Engineer: The target is a small heat shock protein (SHSP) domain protein from the Pentapetalae, a group of flowering plants. Where does our 74-residue minibinder sit?

Analyst: Across the target's beta strands and neighboring loops. Every structure and outcome here is a computed prediction, with no assay behind it.

Engineer: The target is: MLAEGDKQLDASVVDLGPPADWVKIRVRETKDCFEVYALVPGLLREEVQVQSDPAGRVVITGQPEQLDNPWGITPFKKVVNLPARIDPLQTSAVVSLHGRLFVRVPFEQ

The starting binder, our first reference, is: SEREAQLRILREYLADYGKSDPASLSPEQLAEIRDIMWRDFEQDPGAFIEAQSVKASPFGLTPEELEEYRRRNQ

Folding the sequences together gives this model.
Amino acid sequence: MLAEGDKQLDASVVDLGPPADWVKIRVRETKDCFEVYALVPGLLREEVQVQSDPAGRVVITGQPEQLDNPWGITPFKKVVNLPARIDPLQTSAVVSLHGRLFVRVPFEQ
Amino acid sequence: SEREAQLRILREYLADYGKSDPASLSPEQLAEIRDIMWRDFEQDPGAFIEAQSVKASPFGLTPEELEEYRRRNQ
């Protein structure tokens, strides 16, 4: 996952509403973007959304369709605070069926 | 369906753990499986080859959410 010249950041991650400690998040900085990696096993792509603003807040929201699922999956809203201004219009996200979420967050242009 | 495919992937992790049903796992065992999934994620050079787009949009936290966020970061 790490490329040469990248570094892992100790970015602030705050839950809005009930905590969801089962969600793993890591943040990296590359030469031209931030990268947010998250593991959300049991969520499908339509159950996850990403929002961001120019001040560097990236919001990952999970809304499981089945609230009593046996995997311990709970609704969440995580706010990741990145240490620089960003470009929300160029921010993109993908998720695999493993629940591997990647958010590419370019710096402000 | 994507739900069925996802469940097959999750059941593969259960099988490696000697189980067939997630309801039979303790909270500690579920956490251990998630740790294994995370390590697989970090080590997989093809981690995102078949990943699909997630809705990503510019937004504003509501005024209430922004105020709650600011309080929690004081």

What do the binder changes L10A, R34W, D44E and V54A do together?

Analyst: They are predicted to impair binding severely. No reliable pose emerges, so the cause is unclear. In the reference, binder L10 touches target W71, and binder V54 nestles among target V48, A93 and V95; alanine would cover less of either surface.

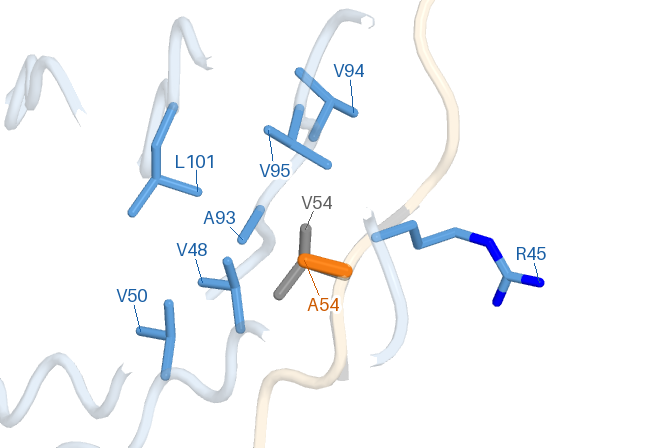
V54A near target V48, A93 and V95, with the old side chain gray, the new orange and target residues blue. Here and below, any dashes link polar atoms that lie close in one sampled model; some don't hold up in repeat predictions, and the text doesn't count them.

Engineer: And E2F with R3A, in the first helix?

Analyst: That variant is inferior by the score. Binder E2 and R3 lose salt bridges to target R45 and E47. The phenylalanine reaches target S96 and L97, apparently without compensating.

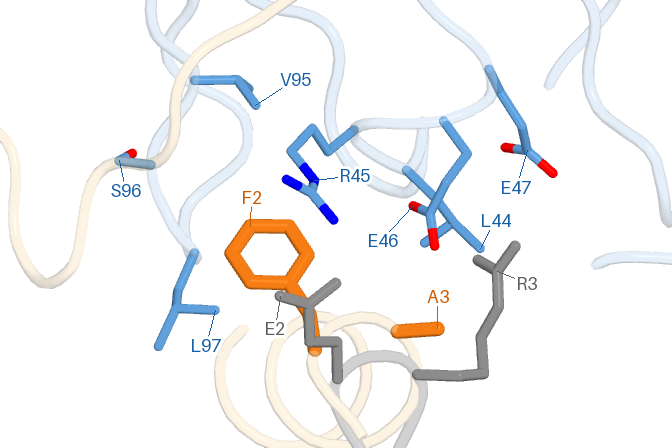
E2F and R3A near target R45, E47 and L97.

Engineer: What about R3Q, Q6I, F59D and E65L?

Analyst: They are computed to be strongly unfavorable. Binder F59 leaves target Q51 and V59, plausibly because aspartate cannot replace a hydrophobic ring. Salt bridges to target E47 and K77 also disappear.

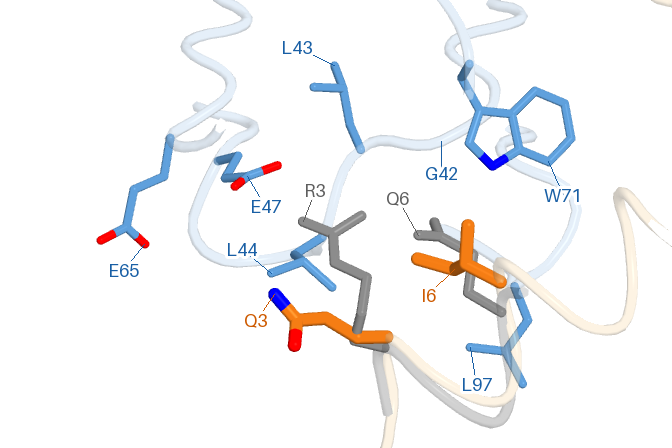
Q6I and R3Q near target G42, L44 and E47.

Engineer: E2L, R3Q, A51S and K55D?

Analyst: Far inferior by the score. The first helix again loses its salt bridges to target R45 and E47. Binder D55 keeps the backbone hydrogen bond to target V50, which needs no particular charge.

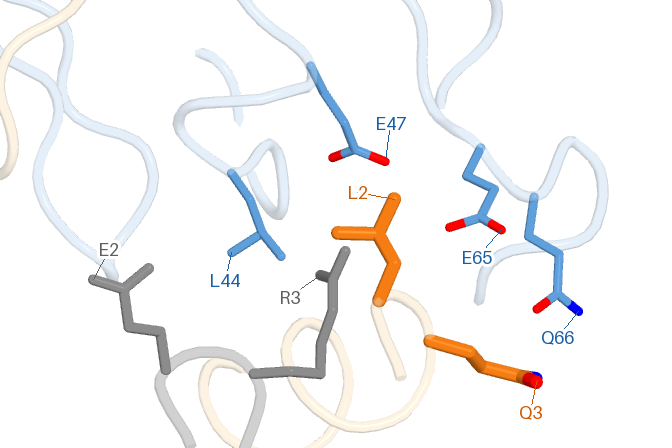
E2L and R3Q near target L44 and E47, with the old binder laid onto the new pose.

Engineer: How do R3K and E42R compare?

Analyst: Predicted binding is essentially unchanged, so the reference stays. Binder K3 still touches target L44 but loses the E47 salt bridge, suggesting that bridge is dispensable. Binder R42 sits near the like-charged target R26.

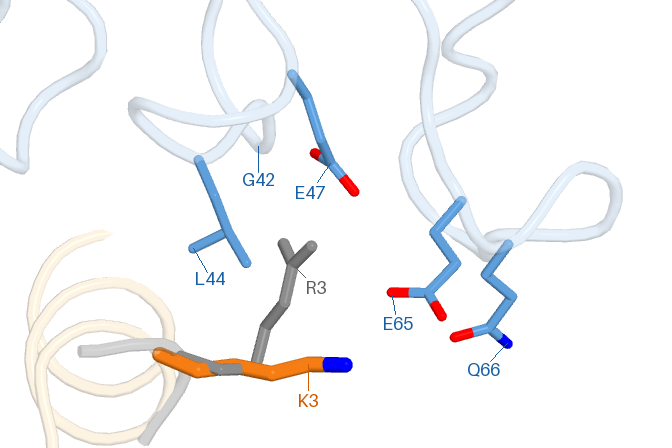
R3K near target L44 and E47.

Engineer: Take E2K, F41L, E65D and R72N.

Analyst: These are predicted to impair binding. Binder K2 cannot pair with target R45, and binder N72 drops a hydrogen bond to target D15's backbone. Leucine at binder 41 still meets target Y37 and R100.

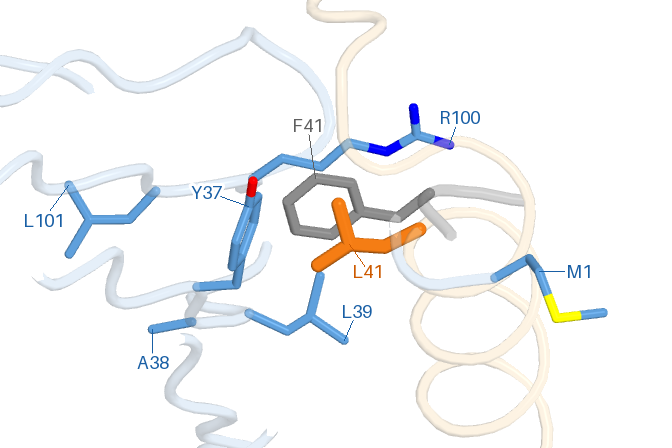
F41L near target Y37 and R100.

Engineer: What happens with F41W and A47I?

Analyst: The score is about level, and neither change is kept. The larger ring in the second helix adds target A38, L39 and L101, while binder W38 loses target A38. Binder I47 only grazes the target.

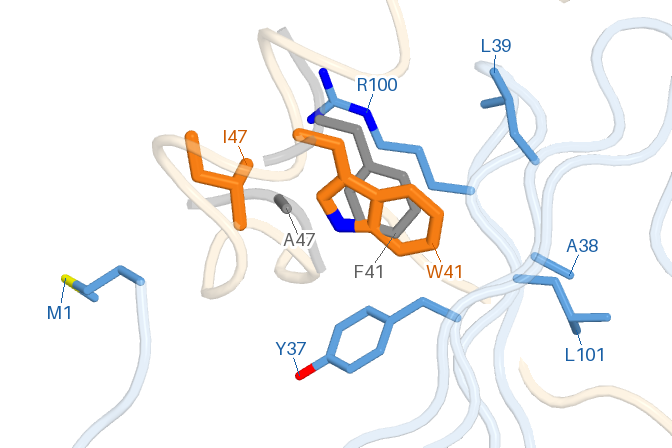
F41W and A47I near target Y37, L39 and R100.

Engineer: And F41D with D44F?

Analyst: The pair is computed to be unfavorable. Binder D41 forms salt bridges with target R26 and R100 but leaves Y37, and binder F44 gives up its bridge to target R100. Charge pairing seems a poor substitute for ring packing here.

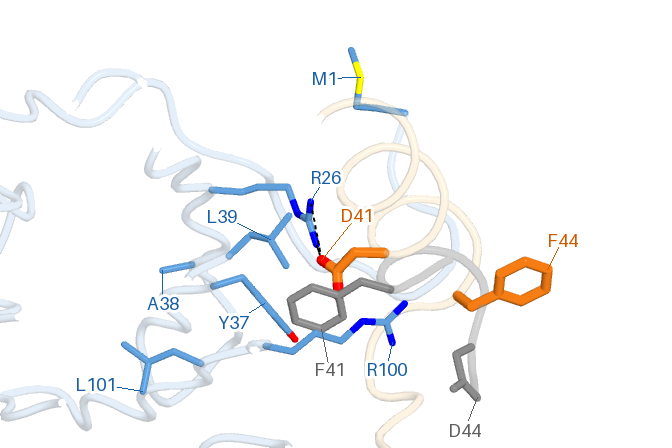
F41D and D44F near target R26, Y37 and R100.

Engineer: L10R, L14M, L30R and S57P?

Analyst: They are predicted to impair binding greatly. Proline has no amide hydrogen, and binder 57 loses its backbone bond to target V50. Binder R30 also largely leaves target W71, though binder R10 stays against it.

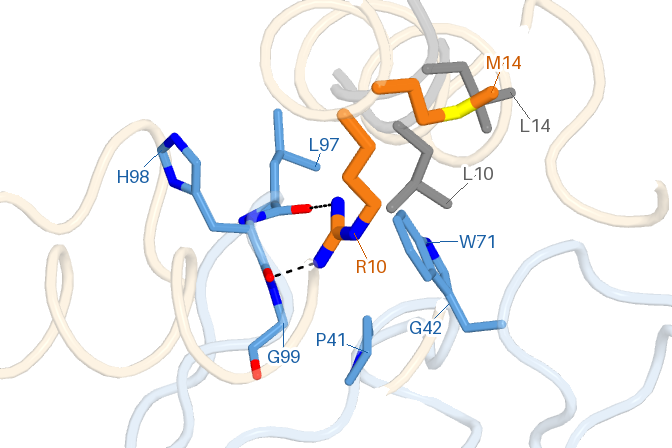
L10R and L14M near target W71 and L97.

Engineer: What about Q6G and I9V?

Analyst: The variant is inferior by the score. Glycine removes binder Q6's packing against target G42 and L44 and its hydrogen bond to L43's backbone. The shorter binder V9 keeps target H98 but loses L97.

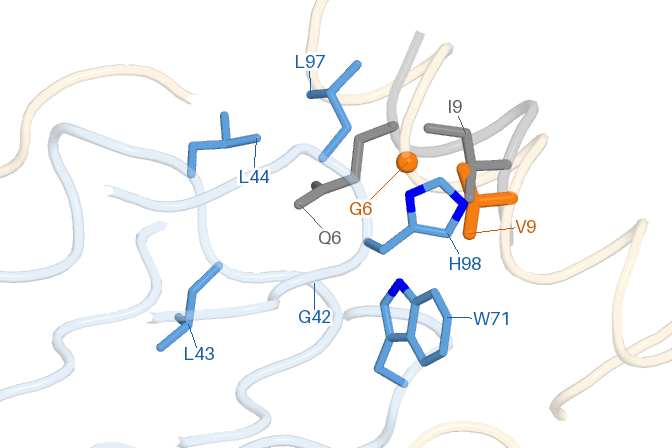
Q6G and I9V near target L43, L44 and H98.

Engineer: Y13F, F59V, E65S and E68F?

Analyst: They are computed to be highly unfavorable. The pose shifts: binder 59 trades target Q51, V59 and its S52 backbone bond for V50 and T91 to A93. The third helix's changed residues leave target L16.

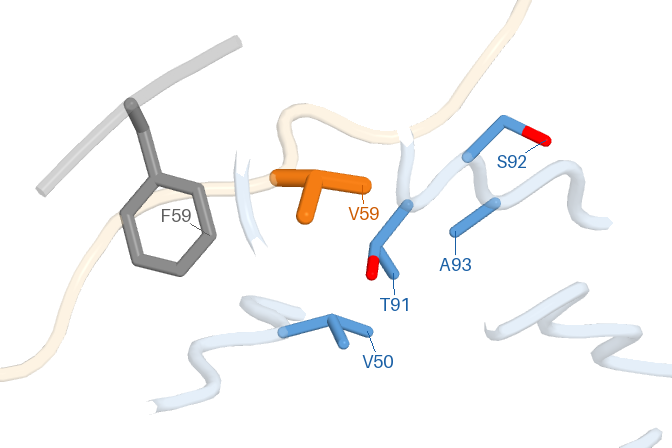
F59V near target V50 and T91 to A93, with the old binder laid onto the new pose.

Engineer: How do L10I and F41L fare?

Analyst: Far below the reference by the score. Binder I10 still touches target W71, and binder L41 still touches target Y37 and R100, so the contacts do not explain the drop.

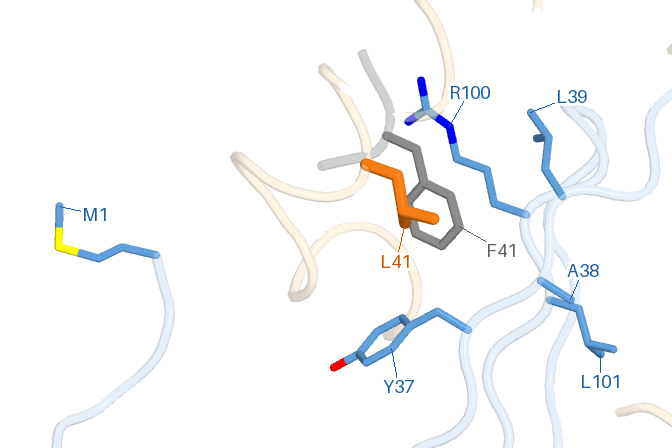
F41L beside target Y37 and R100.

Engineer: S53Y, V54A, L66P and R72K?

Analyst: These are predicted to impair binding sharply. The pose moves, and binder A54 loses valine's packing and its backbone bond to target A93. Proline may also disrupt the binder's third helix.

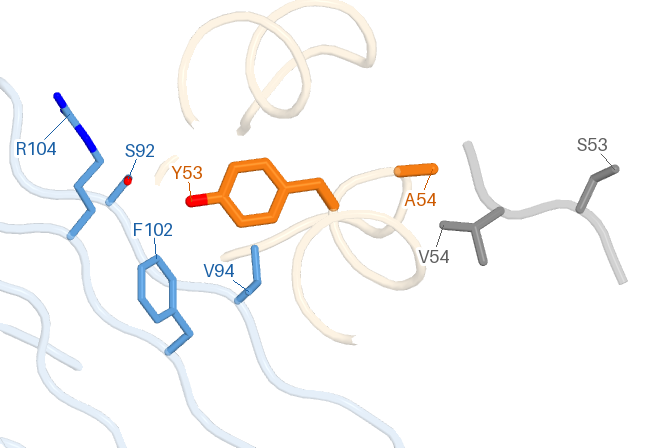
V54A and S53Y near target S92 and V94, with the old binder laid onto the new pose.

Engineer: Consider Q6I, L30V, R34D and V54R.

Analyst: The set is computed to be very unfavorable, with no dependable pose. Arginine might fit poorly among target V48, A93 and V95, but the other changes could equally be responsible.

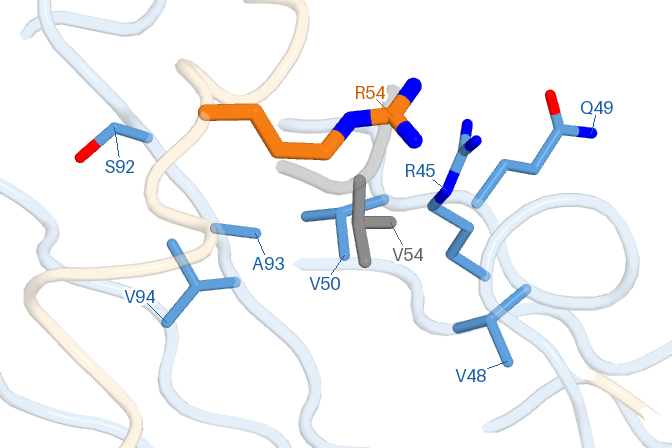
V54R near target V48, A93 and V94, with the variant laid onto the earlier pose.

Engineer: And M37V with N73V?

Analyst: Much inferior by the score. Binder 37 swaps target P41 for L39 and W71, while binder 73 loses its hydrogen bond to target S12. Valine's branching may also strain both helices.

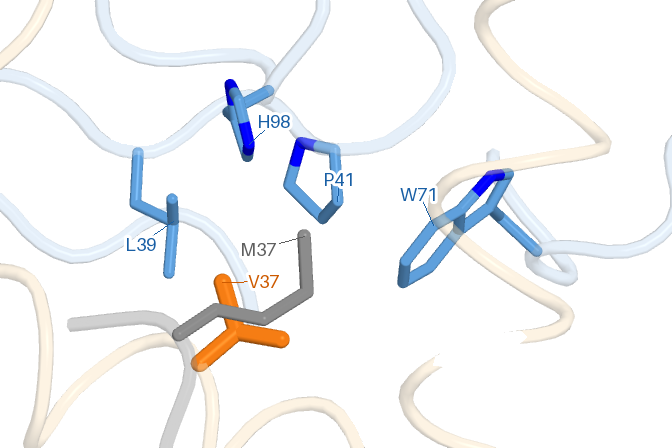
M37V near target L39, P41 and W71.

Engineer: What do R34F and F41W give?

Analyst: They are predicted to improve binding greatly, and this becomes the reference. Binder F34 keeps target W22 and P41, nonpolar rings that should suit phenylalanine, though the hydrogen bond to W71 goes. Binder W41 spreads across target Y37 to L39, R100 and L101. F41W made no net difference alongside A47I, so R34F or the combination may be responsible.

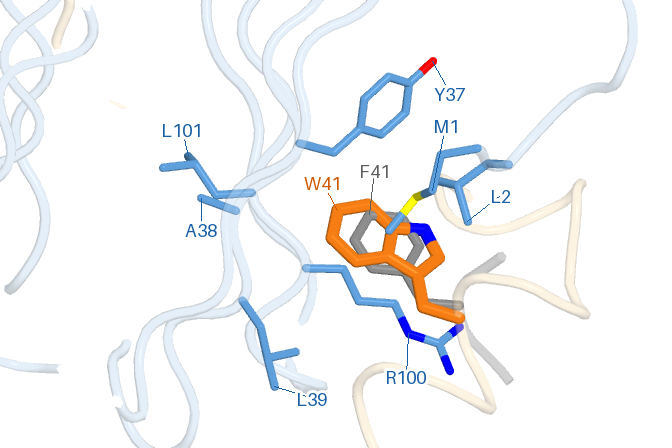
F41W near target Y37, L39, R100 and L101.

Engineer: From there, E12G and A23W?

Analyst: They are computed to be unfavorable. Binder W23 gains packing on target D68 to P70, but binder R11 leaves target W71. Binder 12 has no stable contact either way, so glycine may simply loosen the helix.

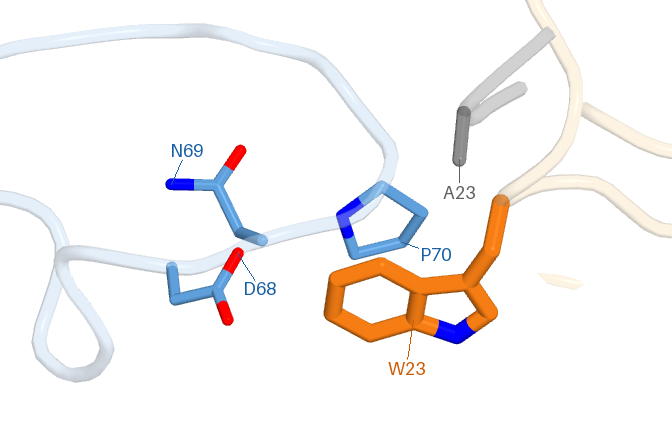
A23W near target D68, N69 and P70.

Engineer: P58L and N73K?

Analyst: The variant is far inferior by the score. Binder L58 keeps target P88 but loses L89, and proline's rigidity may have helped shape the strand. Binder K73 loses the hydrogen bond to target S12.

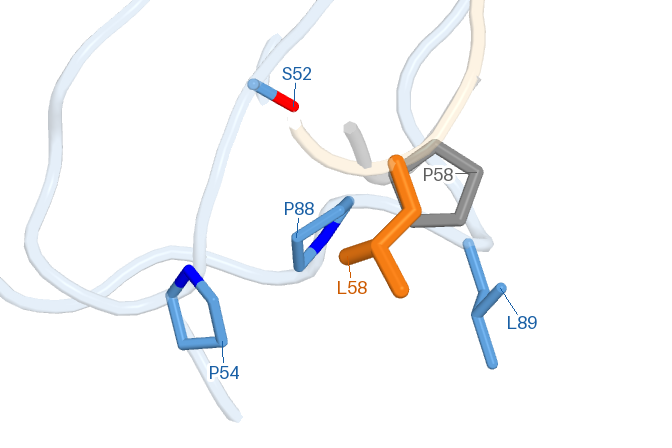
P58L near target P88 and L89.

Engineer: What about E42Q, Q52K, S53P and A56V?

Analyst: Together they are predicted to improve binding, making a new reference. Binder V56 packs against target V50 and T91 to A93, which alanine only skimmed, and valine suits a strand. Binder P53 gains a backbone hydrogen bond to target R45, while binder K52 keeps glutamine's contacts. Binder Q42 gives up a salt bridge to target R26. No single change can be credited.

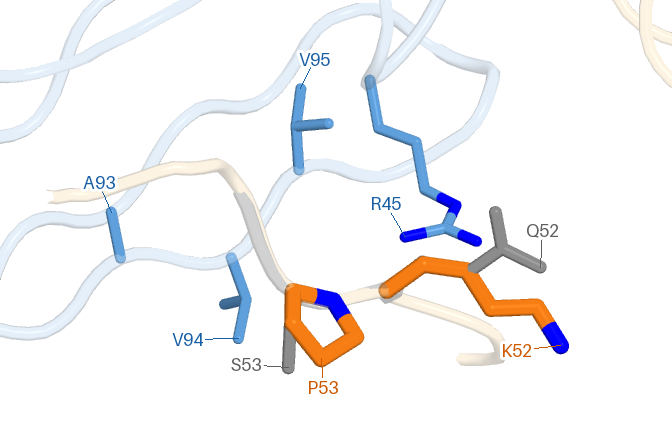
Q52K and S53P near target R45, V94 and V95.

Engineer: Which design is best overall?

Analyst: That last variant, carrying R34F, F41W, E42Q, Q52K, S53P and A56V. It is far superior to the start by the score, with a confidently predicted interface.

Its sequence is: SEREAQLRILREYLADYGKSDPASLSPEQLAEIFDIMWRDWQQDPGAFIEAKPVKVSPFGLTPEELEEYRRRNQ

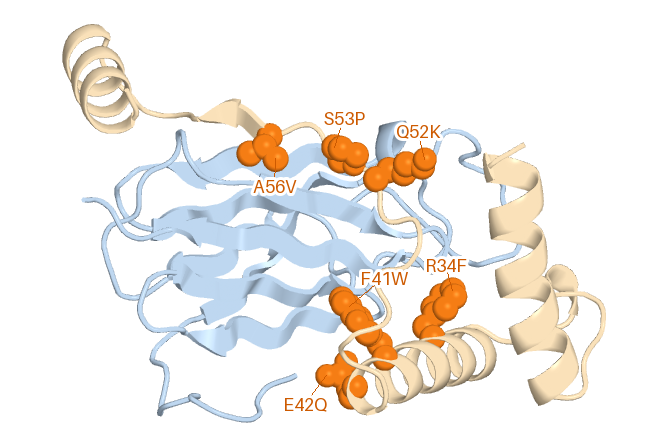
The final complex, with the target pale blue, the binder pale orange and changed side chains as orange spheres.

Engineer: So what does this target want?

Analyst: The predictions favor an aromatic second helix: binder F34 against target W22 and P41, with binder W38 and W41 over target Y37 to L39. They also favor an extended segment whose backbone pairs with target V50, S52, A93 and V95, with valines at binder 54 and 56, proline at 58 and phenylalanine at 59. Binder L10 and L30 supply nonpolar cover for target W71, and binder Q6 hydrogen-bonds to the target backbone. The third helix is less certain, having moved from target V14 and L16 to D87 through Q90.

The predictions discourage glycine in the first helix, proline at binder 57, leucine or aspartate at 41, and smaller or charged side chains at 54 and 59. All those changes came with others, so each warning is an inference.